# Fitting a nanobody to a GIY-YIG nuclease family protein

A methionine projects from a helix of the target, a GIY-YIG nuclease family protein from *Streptomyces*, and the starting nanobody surrounds it with nonpolar side chains. All structures and outcomes here come from comparing computed predictions, not from measurement.

Target: MLVHNCNKNQGIYVFNDLTKPGHVYVGKTNDFNVRLAKHIQLGRLADKADAICVHVCGDDTELRITEHIFKDQFQKMGIKLSSGIEGYGRNLYNARKYAVQLELPFEK

Starting nanobody: QVQLVESGGGLAQAGGSLRLSCAASGRTSSIFAMAWFRQPPGKEREFVAAGTWRGGSTYYADSVKGRFTISRDNAKNTVYLQMNSLKPEDTAVYYCAALVISGTGSNPLPTYWGQGTQVTVSS

This is the structural model for those sequences.
């Protein structure tokens, strides 16, 4: 049996935000299908297939840290985000960075 | 897993034009965005322009907006930087970068860099 605490529907998603031209939406979720459907209802996304989803194994701490990594790297590349960087996720990332190298349990 | 090769640099006069190319090879299907950075003499690397593969969004530093245009040729996996109305301040080594969403291994969002191409603008 796998030992990973792995919800296959959770992770980070990325899409071009139709309500904010030129902006990329980066978010986290415990359920891609539910969350992307909400974004479609809000007019930000036309089709789930227009989003890139990256599975993240682990708990909410790993999700928040990974979301921060994505947002930080996108901003460093000059990409404008429609969603802000959450302060709590930034604090968790900084705490982990000081302790030890993080092991990200990504699975394809 | 992505290799980038810049070309098209050289010497230009103020007011002139150059076009830079960045050819990507390897696992190019995972590229989310490509960008141009530059490092002026004695200064830190700074953002110039970026474009996303999906949606076609483009982004420019204020100092180049209206003068530089980023574009791409998906068939050739190549990104271009058209530089018009060049100024001596545009003198720098220009670097291409690719942001990849891989979803694998310990780094789900790696950035790859080219070796750079020199642009020199004389007055």
């Amino acid at each position: 049996m796998l030992v990973h605490n792995c919800n296959k529907n959770q992770g980070i998603y990325v899409f071009n935000d139709l309500t904010k031209p030129g902006h990329v939406y980066v978010g986290k979720t415990n359920d891609f299908n539910v969350r992307l459907a909400k974004h479609i209802q809000l007019g930000r996304l036309a089709d789930k297939a227009d989003a890139i989803c990256v599975h993240v194994c682990g708990d909410d701490t790993e999700l928040r840290i990974t979301e921060h990594i994505f947002k930080d790297q996108f901003q460093k590349m000059g990409i404008k985000l429609s969603s802000g960087i959450e302060g709590y996720g930034r604090n968790l990332y900084n705490a982990r960075k000081y302790a030890v190298q993080l092991e990200l349990p990504f699975e394809k | 897993q992505v290799q980038l090769v810049e070309s098209g640099g050289g010497l230009a006069q103020a007011g002139g034009s150059l076009r830079l190319s960045c050819a990507a090879s390897g696992r190019t299907s995972s590229i989310f965005a490509m960008a141009w950075f530059r490092q002026p003499p004695g200064k830190e690397r700074e953002f110039v322009a970026a474009g996303t593969w999906r949606g076609g969004s483009t982004y420019y530093a204020d100092s180049v907006k209206g003068r530089f245009t980023i574009s791409r040729d998906n068939a050739k996996n190549t990104v271009y930087l058209q530089m018009n109305s060049l100024k001596p301040e545009d003198t720098a080594v220009y670097y291409c970068a690719a942001l990849v969403i891989s979803g694998t291994g310990s780094n789900p969002l790696p950035t790859y860099w080219g070796q750079g191409t020199q642009v020199t603008v004389s007055s």

Numbering runs sequentially along each chain, without an antibody scheme. Target Met77 meets Ala35, Ala97 and Leu99 in the binder's loops (CDRs), plus framework Phe37 and Phe47. Every replacement is made in the binder and judged against the parent sequence, the best design so far.

## Aspartate in place of Met34, alanine in place of Gly55, tyrosine in place of Leu99

Is complex formation favoured or disfavoured? Strongly disfavoured, the prediction says, with no reliable binding arrangement. Binder Leu99 lay against target Phe74 and Met77, where tyrosine may be too large, but the other replacements could also be responsible.

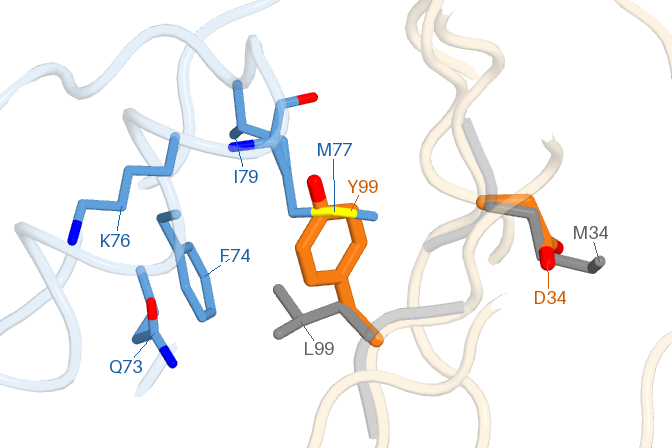
Tyr99 and Asp34 overlaid on the parent pose near target Phe74 and Met77, with old side chains gray, new ones orange and target residues blue. Dashes in these pictures mark polar contacts in a single prediction; the description keeps to bonds found in a majority of the models.

## Isoleucine in place of Leu109

Does predicted binding drop for this mutant? No, it climbs. This CDR3 position still touches target Phe70, Gln73 and Phe74, and its backbone gains a hydrogen bond to Gln73. Branching nearer the backbone may settle the loop. Ile109 is carried forward.

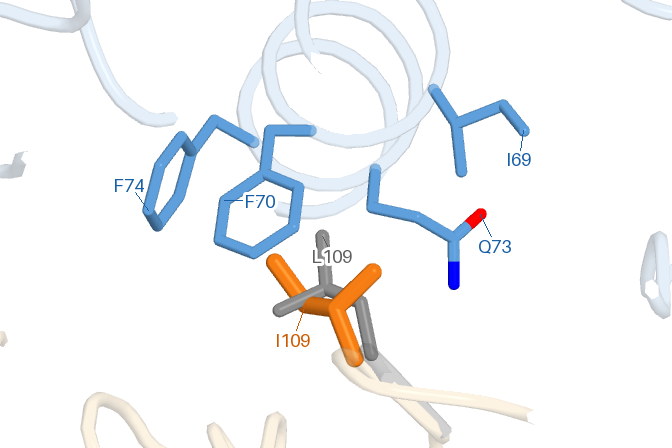
Ile109 beside target Phe70, Gln73 and Phe74.

## Isoleucine in place of Gly105

What does this do to modelled affinity? It lowers it sharply. Binder Gly105 had no lasting target contact and the mutant cannot be placed reliably, so contacts give no explanation. CDR3 may need glycine's small size or flexibility here.

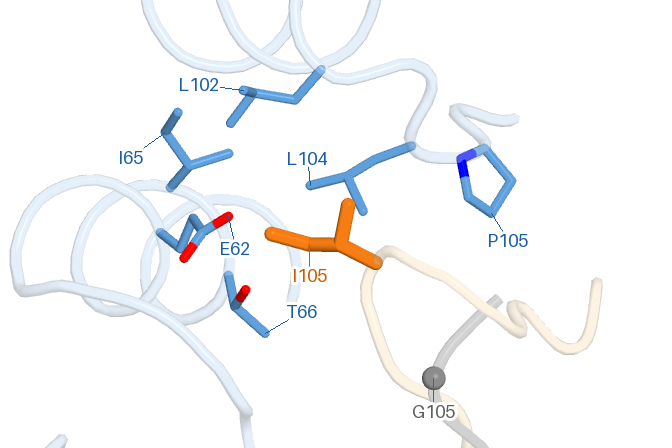
Ile105 overlaid on the parent pose near target Glu62, Ile65 and Thr66.

## Leucine in place of Ala33, serine in place of Gly55, aspartate in place of Thr111

If these replacements were made, would binding suffer? Yes, it is predicted to suffer badly, and no dependable complex emerges. Binder Thr111 hydrogen-bonded to target Gln73, while Ala33 and Gly55 only grazed the target. No single cause can be assigned.

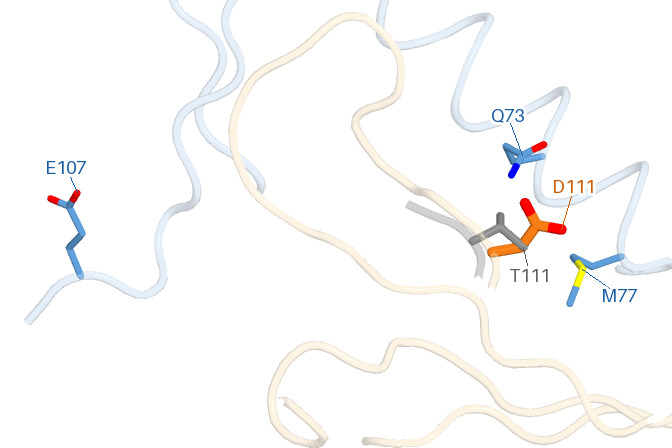
Asp111 with target Gln73, Met77 and Glu107.

## Asparagine in place of Tyr59

Would this mutant outcompete the parent sequence? Yes, it is expected to. In CDR2, tyrosine hydrogen-bonded to the backbone of target Gly22 and covered Gly78, Ile79 and Lys80. Asparagine bonds to the Gly78 backbone instead and still touches Lys80.

The shorter side chain may let its neighbours reseat: binder Ala33, Ala50 and Gly55 gain contacts, although Arg54 and Thr111 lose some. Asn59 is kept.

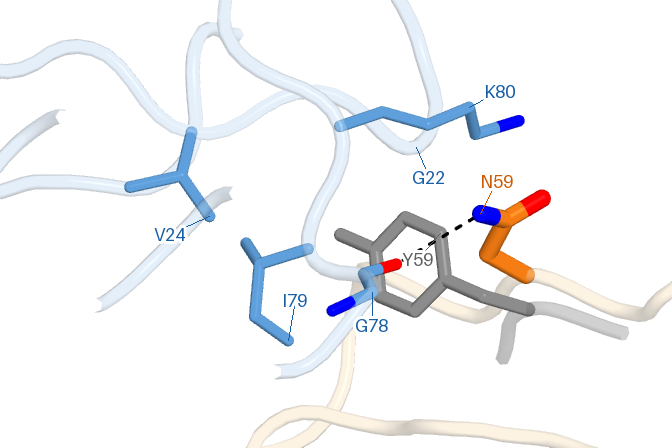
Asn59 with target Gly22, Gly78 and Lys80.

## Asparagine in place of Thr52, tyrosine in place of Asn59, arginine in place of Ser106

Do these replacements favour the complex? They heavily disfavour it in the prediction, leaving no trustworthy pose. Giving up binder Asn59, which bonded to target Gly78, may contribute, as may altering binder Thr52 beside target Asn16 and Val24.

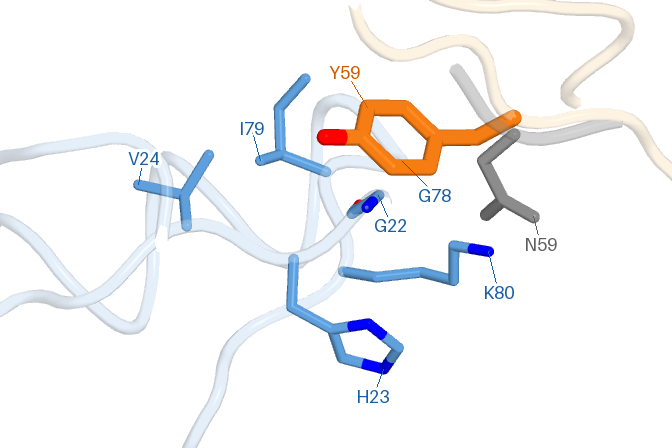
Tyr59 overlaid on the parent pose near target Gly22, Gly78 and Lys80.

## Asparagine in place of Thr52, tyrosine in place of Asn59, glycine in place of Pro108

Judge this mutant: does computed binding drop? Yes, steeply, again without a reliable pose. Binder Pro108 rested on target Phe70, but the CDR2 replacements shared with the previous mutant are the likelier suspects.

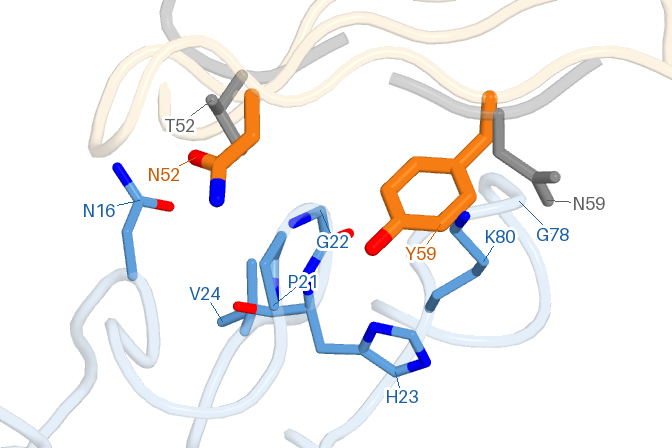
Tyr59 and Asn52 overlaid on the parent pose near target Asn16, Val24 and Gly78.

## Arginine in place of Ser106

What does arginine alone do to predicted affinity? It leaves it about unchanged. Neither side chain holds a steady target contact from this CDR3 position, so the added charge apparently finds no partner. The parent sequence keeps serine.

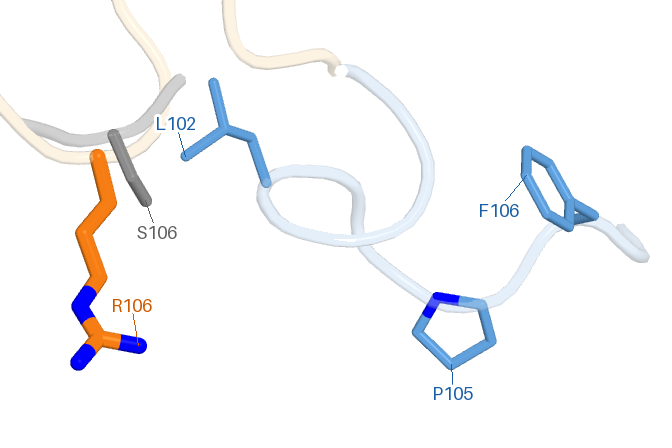
Arg106 with target Leu102, Pro105 and Phe106.

## Phenylalanine in place of Ala50, glutamine in place of Asn59, phenylalanine in place of Thr111

Would binding suffer with these replacements? Yes, severely in the prediction, which finds no convincing arrangement. Binder Ala50 and Asn59 both met target Gly78, so larger residues may crowd that loop, though the ring at binder position 111 could also matter.

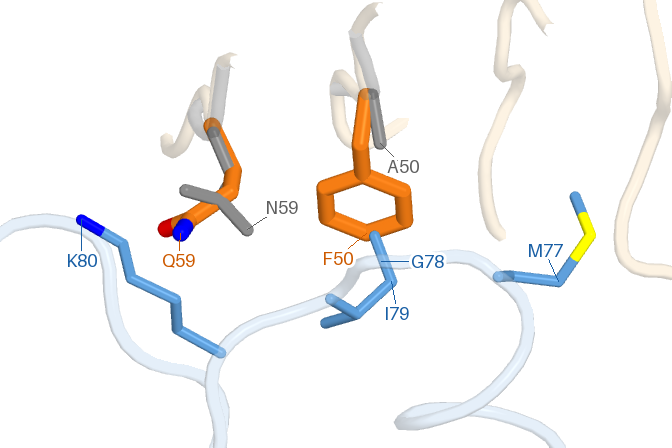
Gln59 and Phe50 overlaid on the parent pose near target Met77, Gly78 and Lys80.

## Tyrosine in place of Phe32, tyrosine in place of Arg54, glutamine in place of Ser57

Would this mutant outcompete the parent sequence? Plausibly not; they are modelled as evenly matched. Binder Tyr32 keeps a ring against target Val14, Ile52 and Phe74. Binder Gln57 preserves serine's bond to target Gly22 and reaches Asn16, which binder Tyr54 only brushes. Hydrogen bonds gained and lost elsewhere may cancel. Nothing is carried forward.

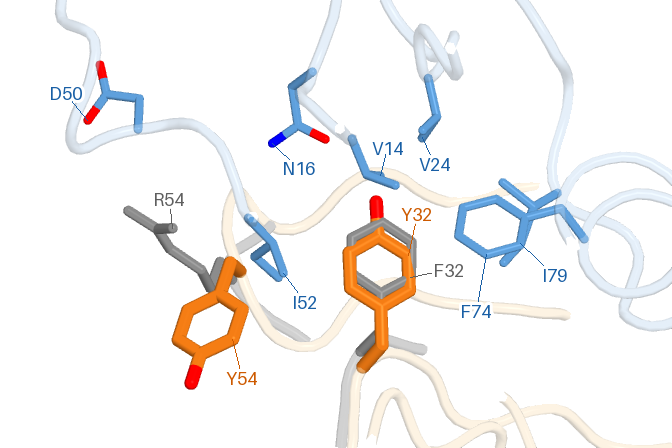
Tyr32 and Tyr54 with target Val14, Asn16, Ile52 and Phe74.

## Tyrosine in place of Asn59, arginine in place of Ser106, glycine in place of Pro108

Is complex formation favoured or disfavoured here? Favoured, by prediction. The pose shifts, and binder Arg106 now forms a salt bridge with target Glu62 while lying along Ile65 and Ile69. Binder Tyr59 regains its bond to target Gly22, and binder Gly108 only skims target Phe70.

Glycine may free CDR3 so that arginine can reach, though no mutant isolates this. All three replacements are kept. Their success also casts suspicion on binder Asn52 in the earlier losses.

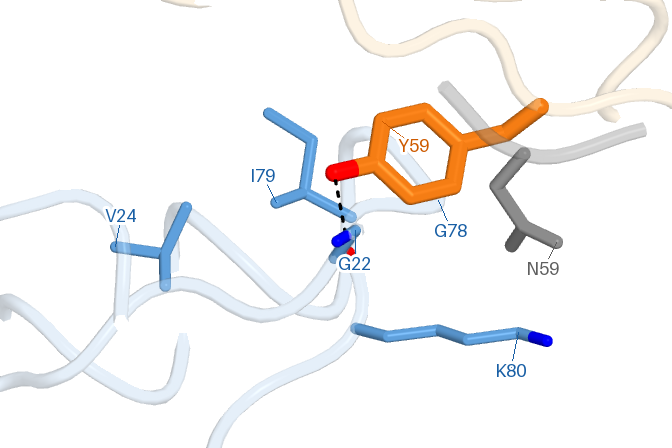
Tyr59 with target Gly22, Ile79 and Lys80.

## Methionine in place of Ala98, valine in place of Gly105, tryptophan in place of Ile109

Does modelled binding drop for this mutant? Yes, a long way, and its placement becomes uncertain. Binder Gly105 shared a backbone-to-backbone hydrogen bond with target His55, which valine might distort. Tryptophan might also overfill the space beside target Phe70 and Phe74.

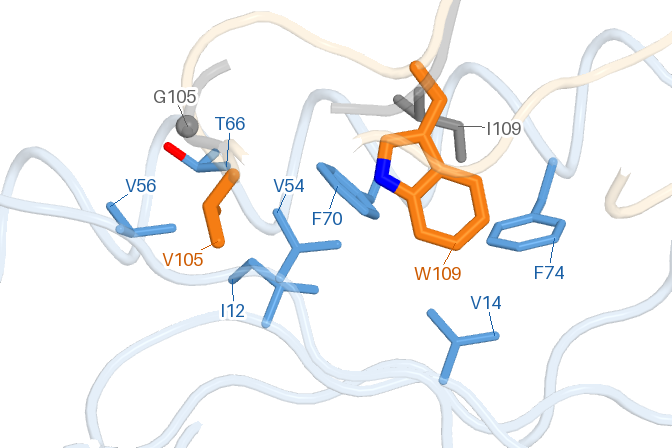
Trp109 and Val105 overlaid on the parent pose near target Val54, Phe70 and Phe74.

## Aspartate in place of Tyr59

What does aspartate do to expected affinity? It lowers it greatly, with no credible pose. Tyrosine and asparagine can each donate a hydrogen bond to the target backbone. Charged aspartate cannot, which may outweigh any attraction to target Lys80.

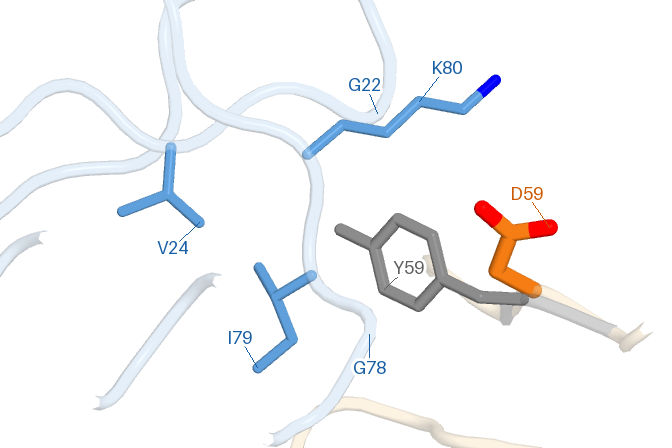
Asp59 overlaid on the parent pose near target Gly22, Gly78 and Lys80.

## Proline in place of Ser57, asparagine in place of Tyr59, glutamine in place of Pro110

If these were made, would binding suffer? No, it is predicted to improve. Binder Asn59 again bonds to target Gly78, and binder Thr52 gains a hydrogen bond to target Asn16, while binder Arg54 and Ile109 lose their backbone bonds.

The new Pro57 and Gln110 hardly reach the target. Asparagine helped alone earlier, but its share here is unknown. All three enter the parent sequence.

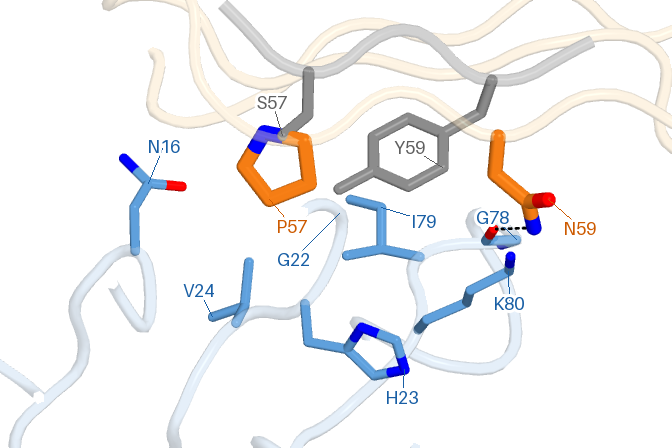
Asn59 and Pro57 with target Asn16, Gly22 and Gly78.

## Leucine in place of Ile101

Would this mutant beat the parent sequence to the target? Probably not; their predicted binding is similar. Both CDR3 side chains touch target Val14, Ile52 and Phe74. Leucine adds target Phe70, perhaps offset by contacts lost at binder Ala35 and Leu99. Isoleucine stays.

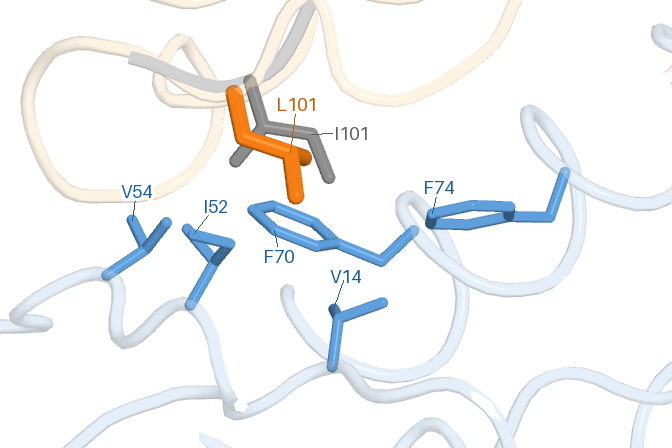
Leu101 with target Val14, Ile52, Phe70 and Phe74.

## Glycine in place of Phe32

Does glycine favour or disfavour the computed complex? It disfavours it. The CDR1 ring covered target Val14, Val24, Ile52 and Phe74, whereas glycine scarcely reaches Ile52. New contacts elsewhere apparently cannot repay that lost nonpolar cover, and phenylalanine stays.

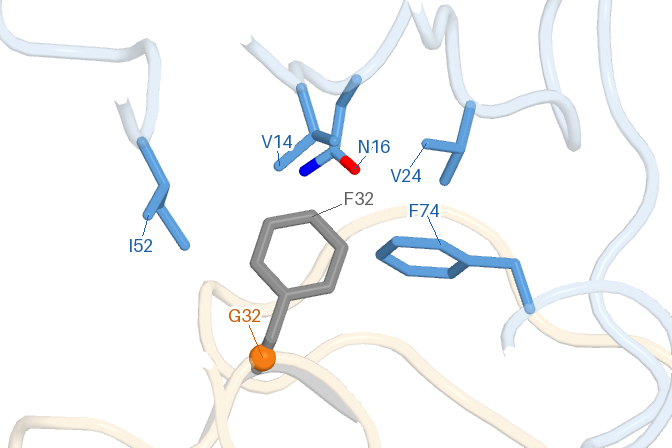
Gly32 with target Val14, Val24, Ile52 and Phe74.

## What the target wants

The best design is predicted to bind far better than the start. It carries Pro57, Asn59, Arg106, Gly108, Ile109 and Gln110.

Best sequence: QVQLVESGGGLAQAGGSLRLSCAASGRTSSIFAMAWFRQPPGKEREFVAAGTWRGGPTNYADSVKGRFTISRDNAKNTVYLQMNSLKPEDTAVYYCAALVISGTGRNGIQTYWGQGTQVTVSS

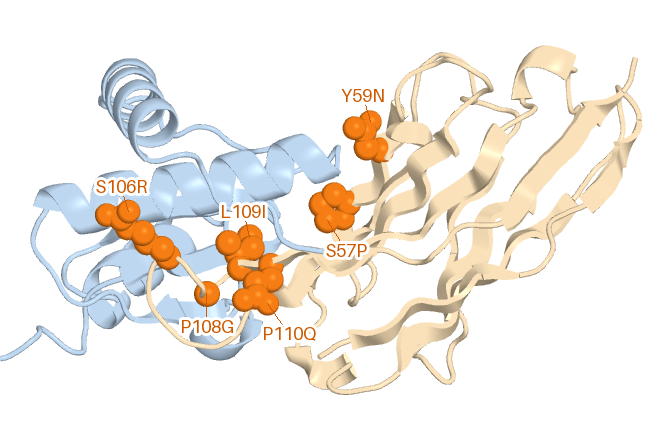
The whole final complex, with the target pale blue, the binder pale orange and side chains that differ from the start as orange spheres.

The predictions favour a nonpolar centre. Binder Ala35, Phe37, Phe47, Ala97 and Leu99 enclose target Met77. An aromatic ring at binder position 32 and isoleucine or leucine at 101 cover target Val14, Ile52 and Phe74, while binder Ile109 suits the helix bearing target Phe70.

Around that centre they favour well-placed polar partners: binder Asn59 for the target's Gly78 backbone, Thr52 for its Asn16, Thr111 for its Gln73, and the Gly105 backbone for its His55. Binder Arg106 pairs with target Glu62, but only in designs that also carry Gly108.

They argue against stripping the ring from binder position 32, placing aspartate at 59, or putting a branched side chain at 105. Asparagine at 52 and large rings at 50, 99, 109 or 111 are less certain hazards, since each appears only alongside other replacements.